User: The target is a transcription elongation factor from Bacteroidota, possibly just one domain: MKNRIDKNRILEDCIQKQNELIENYKKREAEINEDTFSQKESASQSEDRRAGKYELLKAIGDELAFAQQGLAFLDSLDVTKESSVVEPGAAVVTDQLTFFIGISSEKVEMDGVTIVGISTKAPIYANMRGLEKGSSFQFNDTNYVIEDLY

The starting design is a 68-residue minibinder: MRERSESDEKLIRPARRFKKYFKSILESEEFDEEYDEFNYDREERKRRLKRIAAALMKLIDELEEEEQ

Folding the sequences together gives this model.
Amino acid sequence: MKNRIDKNRILEDCIQKQNELIENYKKREAEINEDTFSQKESASQSEDRRAGKYELLKAIGDELAFAQQGLAFLDSLDVTKESSVVEPGAAVVTDQLTFFIGISSEKVEMDGVTIVGISTKAPIYANMRGLEKGSSFQFNDTNYVIEDLY
Amino acid sequence: MRERSESDEKLIRPARRFKKYFKSILESEEFDEEYDEFNYDREERKRRLKRIAAALMKLIDELEEEEQ
Repeated sequence: MKNRIDKNRILEDCIQKQNELIENYKKREAEINEDTFSQKESASQSEDRRAGKYELLKAIGDELAFAQQGLAFLDSLDVTKESSVVEPGAAVVTDQLTFFIGISSEKVEMDGVTIVGISTKAPIYANMRGLEKGSSFQFNDTNYVIEDLY
Repeated sequence: MRERSESDEKLIRPARRFKKYFKSILESEEFDEEYDEFNYDREERKRRLKRIAAALMKLIDELEEEEQ
């Protein structure tokens, strides 16, 4: 039996990275907003250049909302239980790499194991959801064998 | 050529800092990876980040047109 990567370690890494992302955008949002809190501001023509600033702040806010939604989903996962099927919170060990069903992430290596986060909206998840250890699935002409599932 | 207002001066510095930060994201190995069909949310994230980049560049260009 291969050494399993502790799912708490995987989840904590995801949460830490998500929190860092949120913190960085909040910092940049605050820096852009620093001098917009003038109580004297109005819809005057001298403030037309603020439309571009507003568009930027809206774009940052949309990214923050998306990131916070991902963090909330991660916080809802129970990784203390061993999953018997591919579902949220499961670690899916394949002959190619290990998938963690949570939010989308970059590939990371933990103890020589390549792990990638997959959201339930990812196309590949539709092909593996509900499968059990020993099952196979195909995605983009690549066959995956589920060698372990937890 | 018009002089920058105090409001514009206070805005251009944080906008330039954000540009430097955001440029590092857009040039990072993580952002330059090929489309990964595993991560549909990743492509949507790229589109959102490019929207931020476009808004930021437009703001900086508008502010710098008034700079000497």

How does it sit?

Expert: The structures and the effects of every mutation are computed predictions, not measurements. The binder's first and third helices lie against the target's helices, with binder F18 touching target R28, L56 and I60. From the second helix, binder F38 reaches a hydrophobic patch formed by target F99, I118, I124, F139 and Y144. Salt bridges link binder R17 to target E31 and binder R48 to target E63.

User: What does E30K+F38M+Y40N do to the binder?

Expert: It ranks about level with the start, which remains the reference. K30 removes a like-charge pairing with target E106, but binder E29 acquires one. M38 covers less of the hydrophobic patch, while N40 still meets target P123.

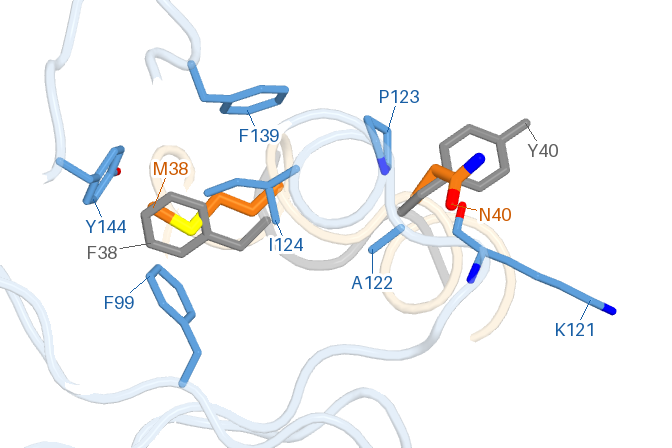
F38M and Y40N near target F99, P123 and I124, with old side chains gray, new ones orange and target residues blue. Only one of the repeated predictions is pictured each time, with dashes for its possible hydrogen bonds; the discussion ignores those that don't recur across predictions.

User: And Y21H+E30K+A55M?

Expert: This mutant ranks worse and has no reliable pose. In the reference, Y21 rests on target N24 and R28, and A55 on target L56. Histidine may cover its site less well, but the mutations cannot be separated.

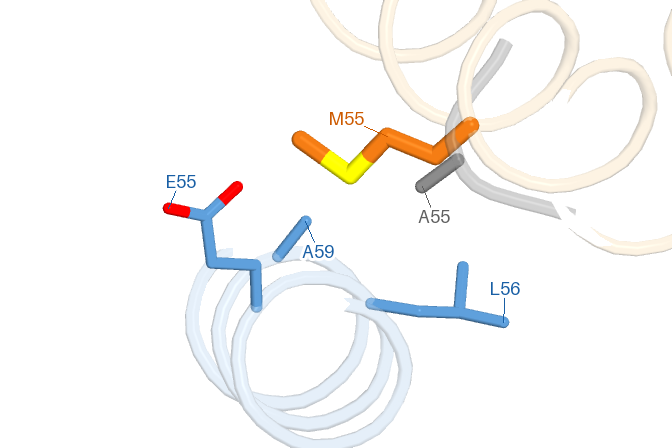
A55M beside target E55, L56 and A59.

User: What about F18R+F38L+R42K?

Expert: The predicted effect is negative, and the placement is uncertain. Two aromatic contacts are replaced at once, and R18 would bring a positive charge near target R28, a possible source of repulsion.

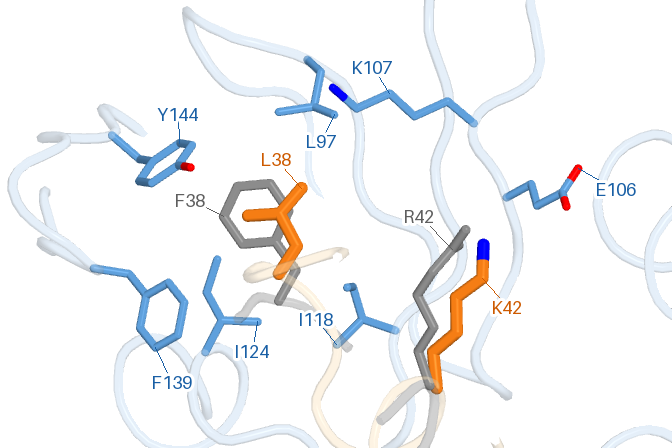
F38L and R42K with target E106, I118 and I124.

User: How does R2T+F18N+F38M compare?

Expert: The ranking hardly moves, so the reference stays. N18 trades contact with target L56 and I60 for a hydrogen bond to target E31, while binder F22 picks up I60. M38 holds only part of the patch, and position 2 makes no lasting contact either way.

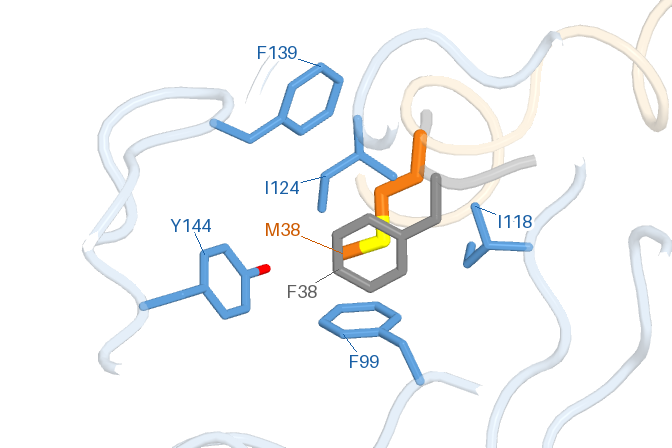
F38M among target F99, I124 and F139.

User: What happens with A15Q+E37I+R51V?

Expert: Binding is predicted to be much weaker, with no dependable pose. Valine cannot keep R51's salt bridge to target D62, and A15 and E37 only graze the target. That bridge also vanishes in the previous mutant without overall cost, so the contacts leave this drop unexplained.

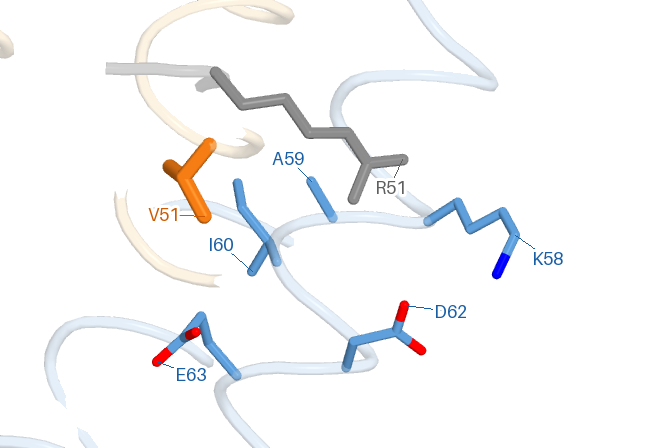
R51V near target K58, A59 and D62.

User: And F18N+F38Y+E66M?

Expert: The modelled interface improves, and this becomes the reference. N18 hydrogen-bonds to target E31 and touches R28 and I32, while binder Y21 and F22 again extend their packing. Y38 lies against target L97, F99 and I124, and M66 gives up the salt bridge to target R49. Since F18N also appears in a neutral mutant, it cannot take the credit alone.

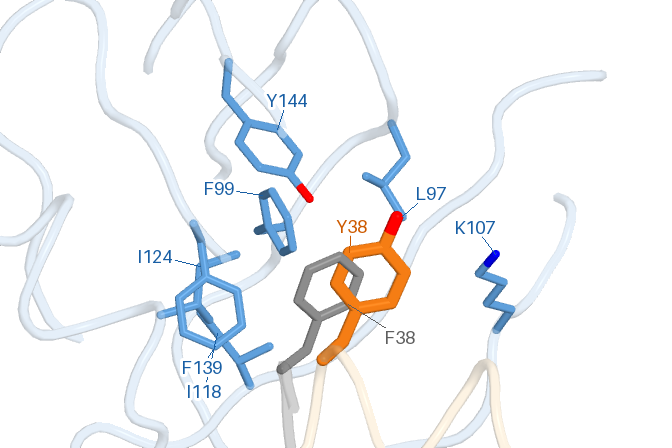
F38Y with target L97, F99 and I124.

User: What does F22V+Y35A+R45Q do?

Expert: It ranks far worse, and no convincing pose emerges. In the reference, F22 packs against target Y25, R28 and I60, and Y35 against target E106 and K107. R45 bonds to target Y25 and E63. Shrinking both rings and removing that charge probably strips away too much support.

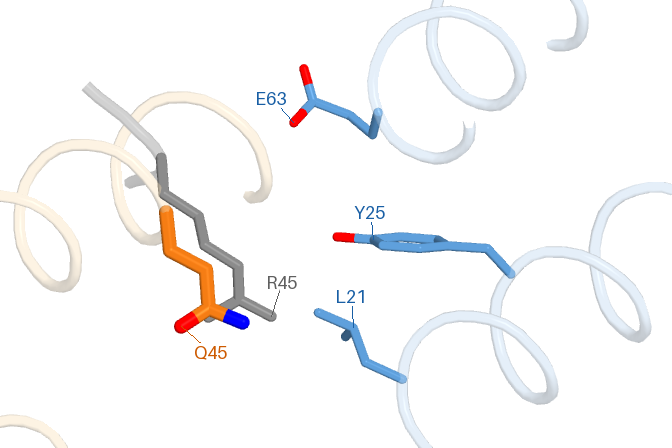
R45Q near target L21, Y25 and E63.

User: How about D8M+I52R+L59I?

Expert: The modelled interface deteriorates, and the binder sits differently. I52 lies against target A59, I60 and E63, whereas R52 keeps A59 and forms a salt bridge to target D62. That may be poor compensation for lost nonpolar packing. Positions 8 and 59 make little contact before or after.

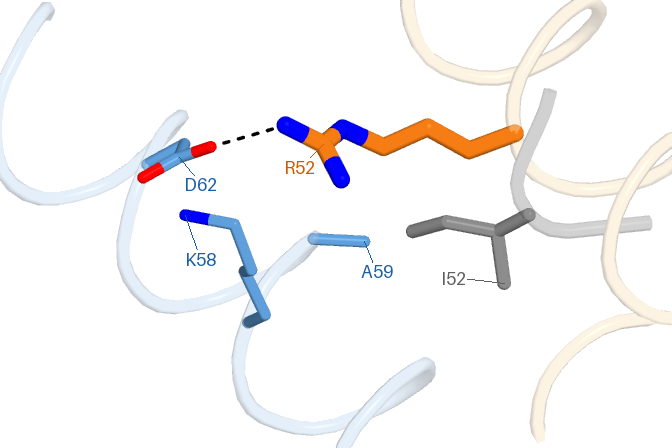
I52R near target A59 and D62, with the old binder laid onto the new pose.

User: And N39H+D41E+L49V?

Expert: The predicted effect is strongly negative, leaving the pose unresolved. Binder N39 touches target S104, D41 hydrogen-bonds to target S104 and S119, and L49 rests on target E63. Larger side chains may fit poorly beside those serines.

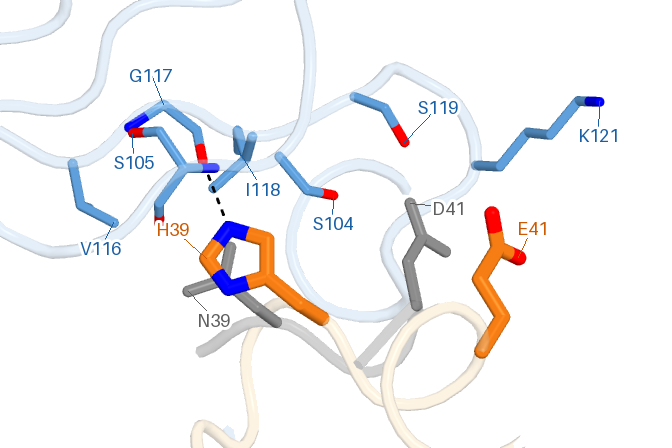
N39H and D41E beside target S104 and S119.

User: What comes of E9I+F22V+Y35G?

Expert: This mutant is predicted to bind far more weakly and lacks a trustworthy pose. E9 has no stable target contact, so suspicion falls on the two lost rings. Glycine may also destabilize the binder's second helix.

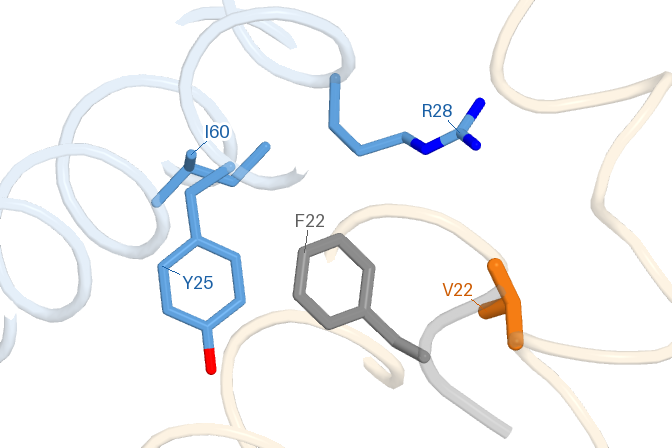
F22V with target Y25, R28 and I60, the mutant laid onto the earlier design's pose.

User: What about R17E+F22V+E37R?

Expert: It ranks much worse, without a settled placement. E17 would turn the salt bridge with target E31 into a repulsion, while E37 only brushes target F139 and N140. F22V recurs in these large drops, suggesting that the ring matters, though it is never changed alone.

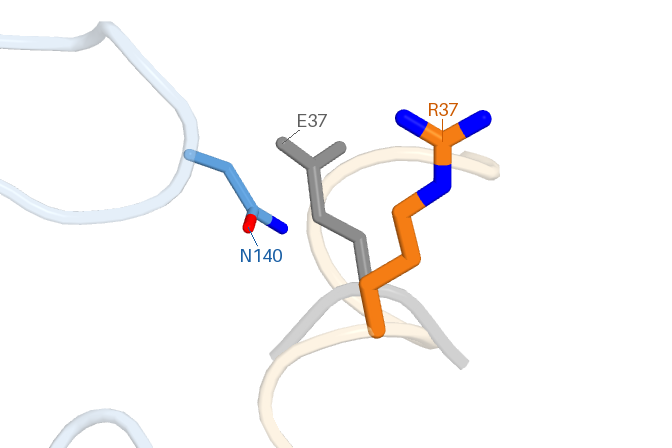
E37R beside target N140.

User: And Y21F+E30V+L63I?

Expert: The modelled interface deteriorates sharply, and the pose is uncertain. Y21 lies along target N24, Y25 and R28, and phenylalanine removes only its hydroxyl. V30 removes a like charge near target E106, and L63 has no lasting contact. These contacts do not explain so large a loss.

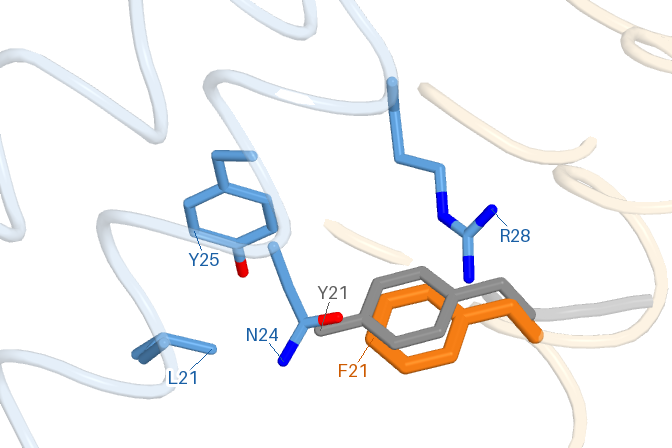
Y21F with target N24, Y25 and R28.

User: What does P14A+Y40N+A55L do?

Expert: It is predicted to bind more tightly and takes over as the reference. A14 keeps the contact with target E31, and N40 the one with target P123. L55 reaches target E55 as well as L56, and binder R51 gains a salt bridge to E55, although binder D41 loses its bond to target S119. Alanine may steady the first helix and leucine may fill space better, but neither is tested alone.

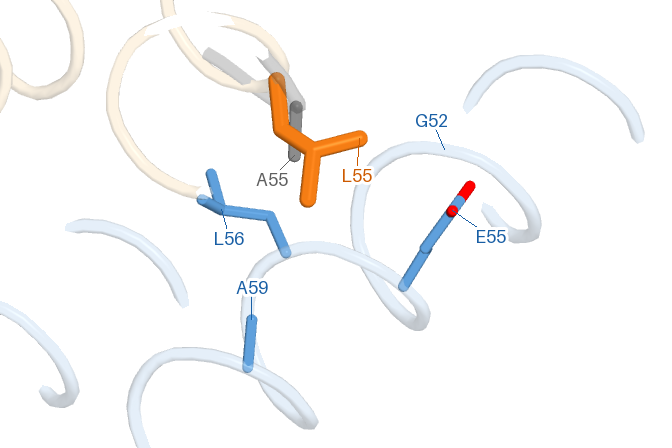
A55L against target E55 and L56.

User: How does A15T+Y38M+L56S fare?

Expert: The predicted effect is roughly neutral, and the reference stands. M38 exchanges target I118 for F139 and makes a backbone hydrogen bond with target I124. Binder S56 only skims target L56, which the leucine packs against, and T15 stays marginal. Binder N18 loses its bond to target E31, so gains and losses may cancel.

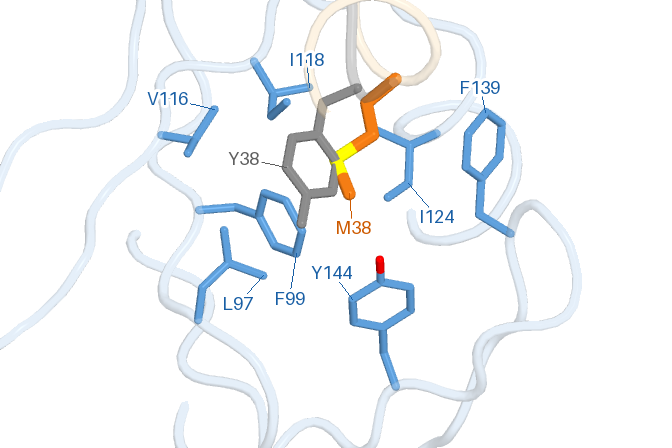
Y38M among target F99, I124 and F139.

User: And L11Y+Y21S+F22E?

Expert: This mutant ranks far worse. Y11 keeps target I32 but loses T36, and S21 hardly reaches target N24 and R28. E22 forms a salt bridge with target R28 but abandons Y25 and I60. Charge pairing apparently cannot make up for the combined loss of packing.

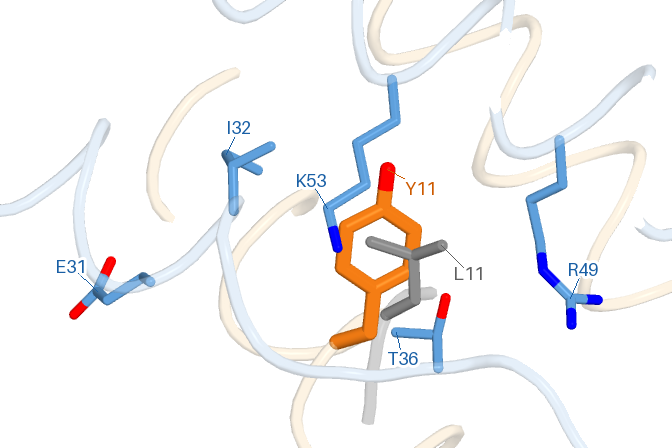
L11Y near target I32 and T36.

User: What about D41Q+L56W+M66E?

Expert: Predicted binding is much weaker, even though E66 restores the salt bridge to target R49. Q41, like the aspartate, only grazes target S104 and S119. W56 spreads from target L56 onto I32 and I60, while binder L11 and N18 lose target I32 and binder Y21 loses target Y25. The bulky ring may be crowding out the first helix.

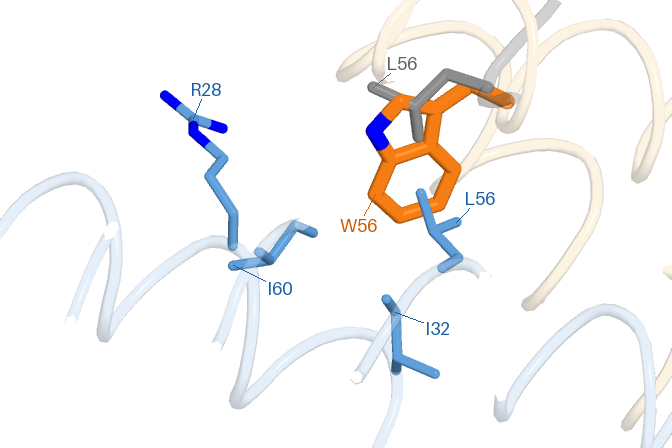
L56W among target I32, L56 and I60.

User: And Y35M+Y38L+R42A?

Expert: It ranks about the same, so the reference is kept. M35 retains target K107 and swaps E106 for V116. L38 touches the hydrophobic patch only lightly, and A42 loses the hydrogen bond to target S105's backbone. Binder D41 regains its bond to target S119, perhaps offsetting these losses.

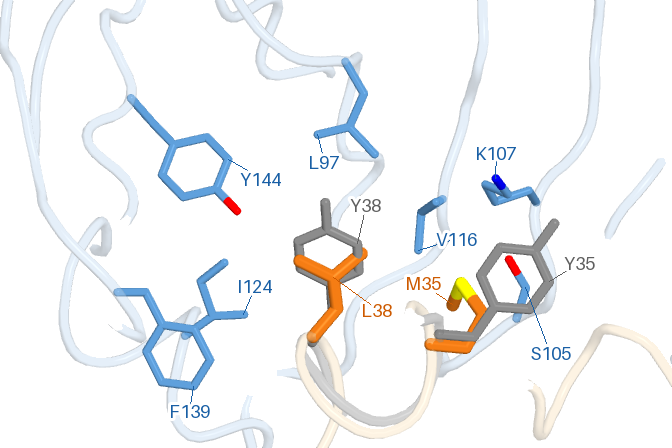
Y38L and Y35M with target K107, V116 and I124.

User: Which design is best overall?

Expert: The one carrying F18N+F38Y+E66M and P14A+Y40N+A55L. It ranks far better than the start, with a confidently predicted interface.

Its sequence is: MRERSESDEKLIRAARRNKKYFKSILESEEFDEEYDEYNNDREERKRRLKRIAALLMKLIDELEEMEQ

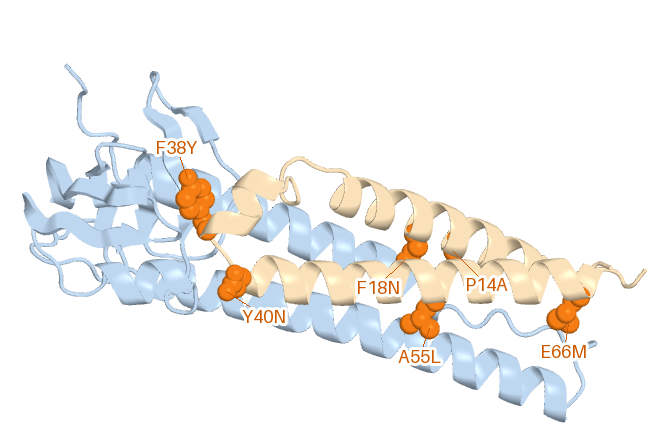
The final complex, with the target pale blue, the binder pale orange and side chains that differ from the start as orange spheres.

User: What does this target want from a binder?

Expert: The predictions favor aromatic Y21 and F22 against the target helix bearing Y25 and R28, and medium-sized nonpolar residues at binder 52, 55 and 56 along target E55 to I60. Around this core, binder R17 and N18 pair with target E31, and binder R45 and R48 with target E63.

At the target's F99 and I124 patch, the best design uses Y38, though methionine and leucine appear in neutral mutants. Binder 35 seems to suit a sizeable side chain by target K107, and binder 39 and 41 short polar ones by target S104.

The predictions argue against shrinking binder 21 or 22, putting a charge at 52, reversing the charge at 17 or placing tryptophan at 56. Because every mutant combines several mutations, each of these preferences remains an inference.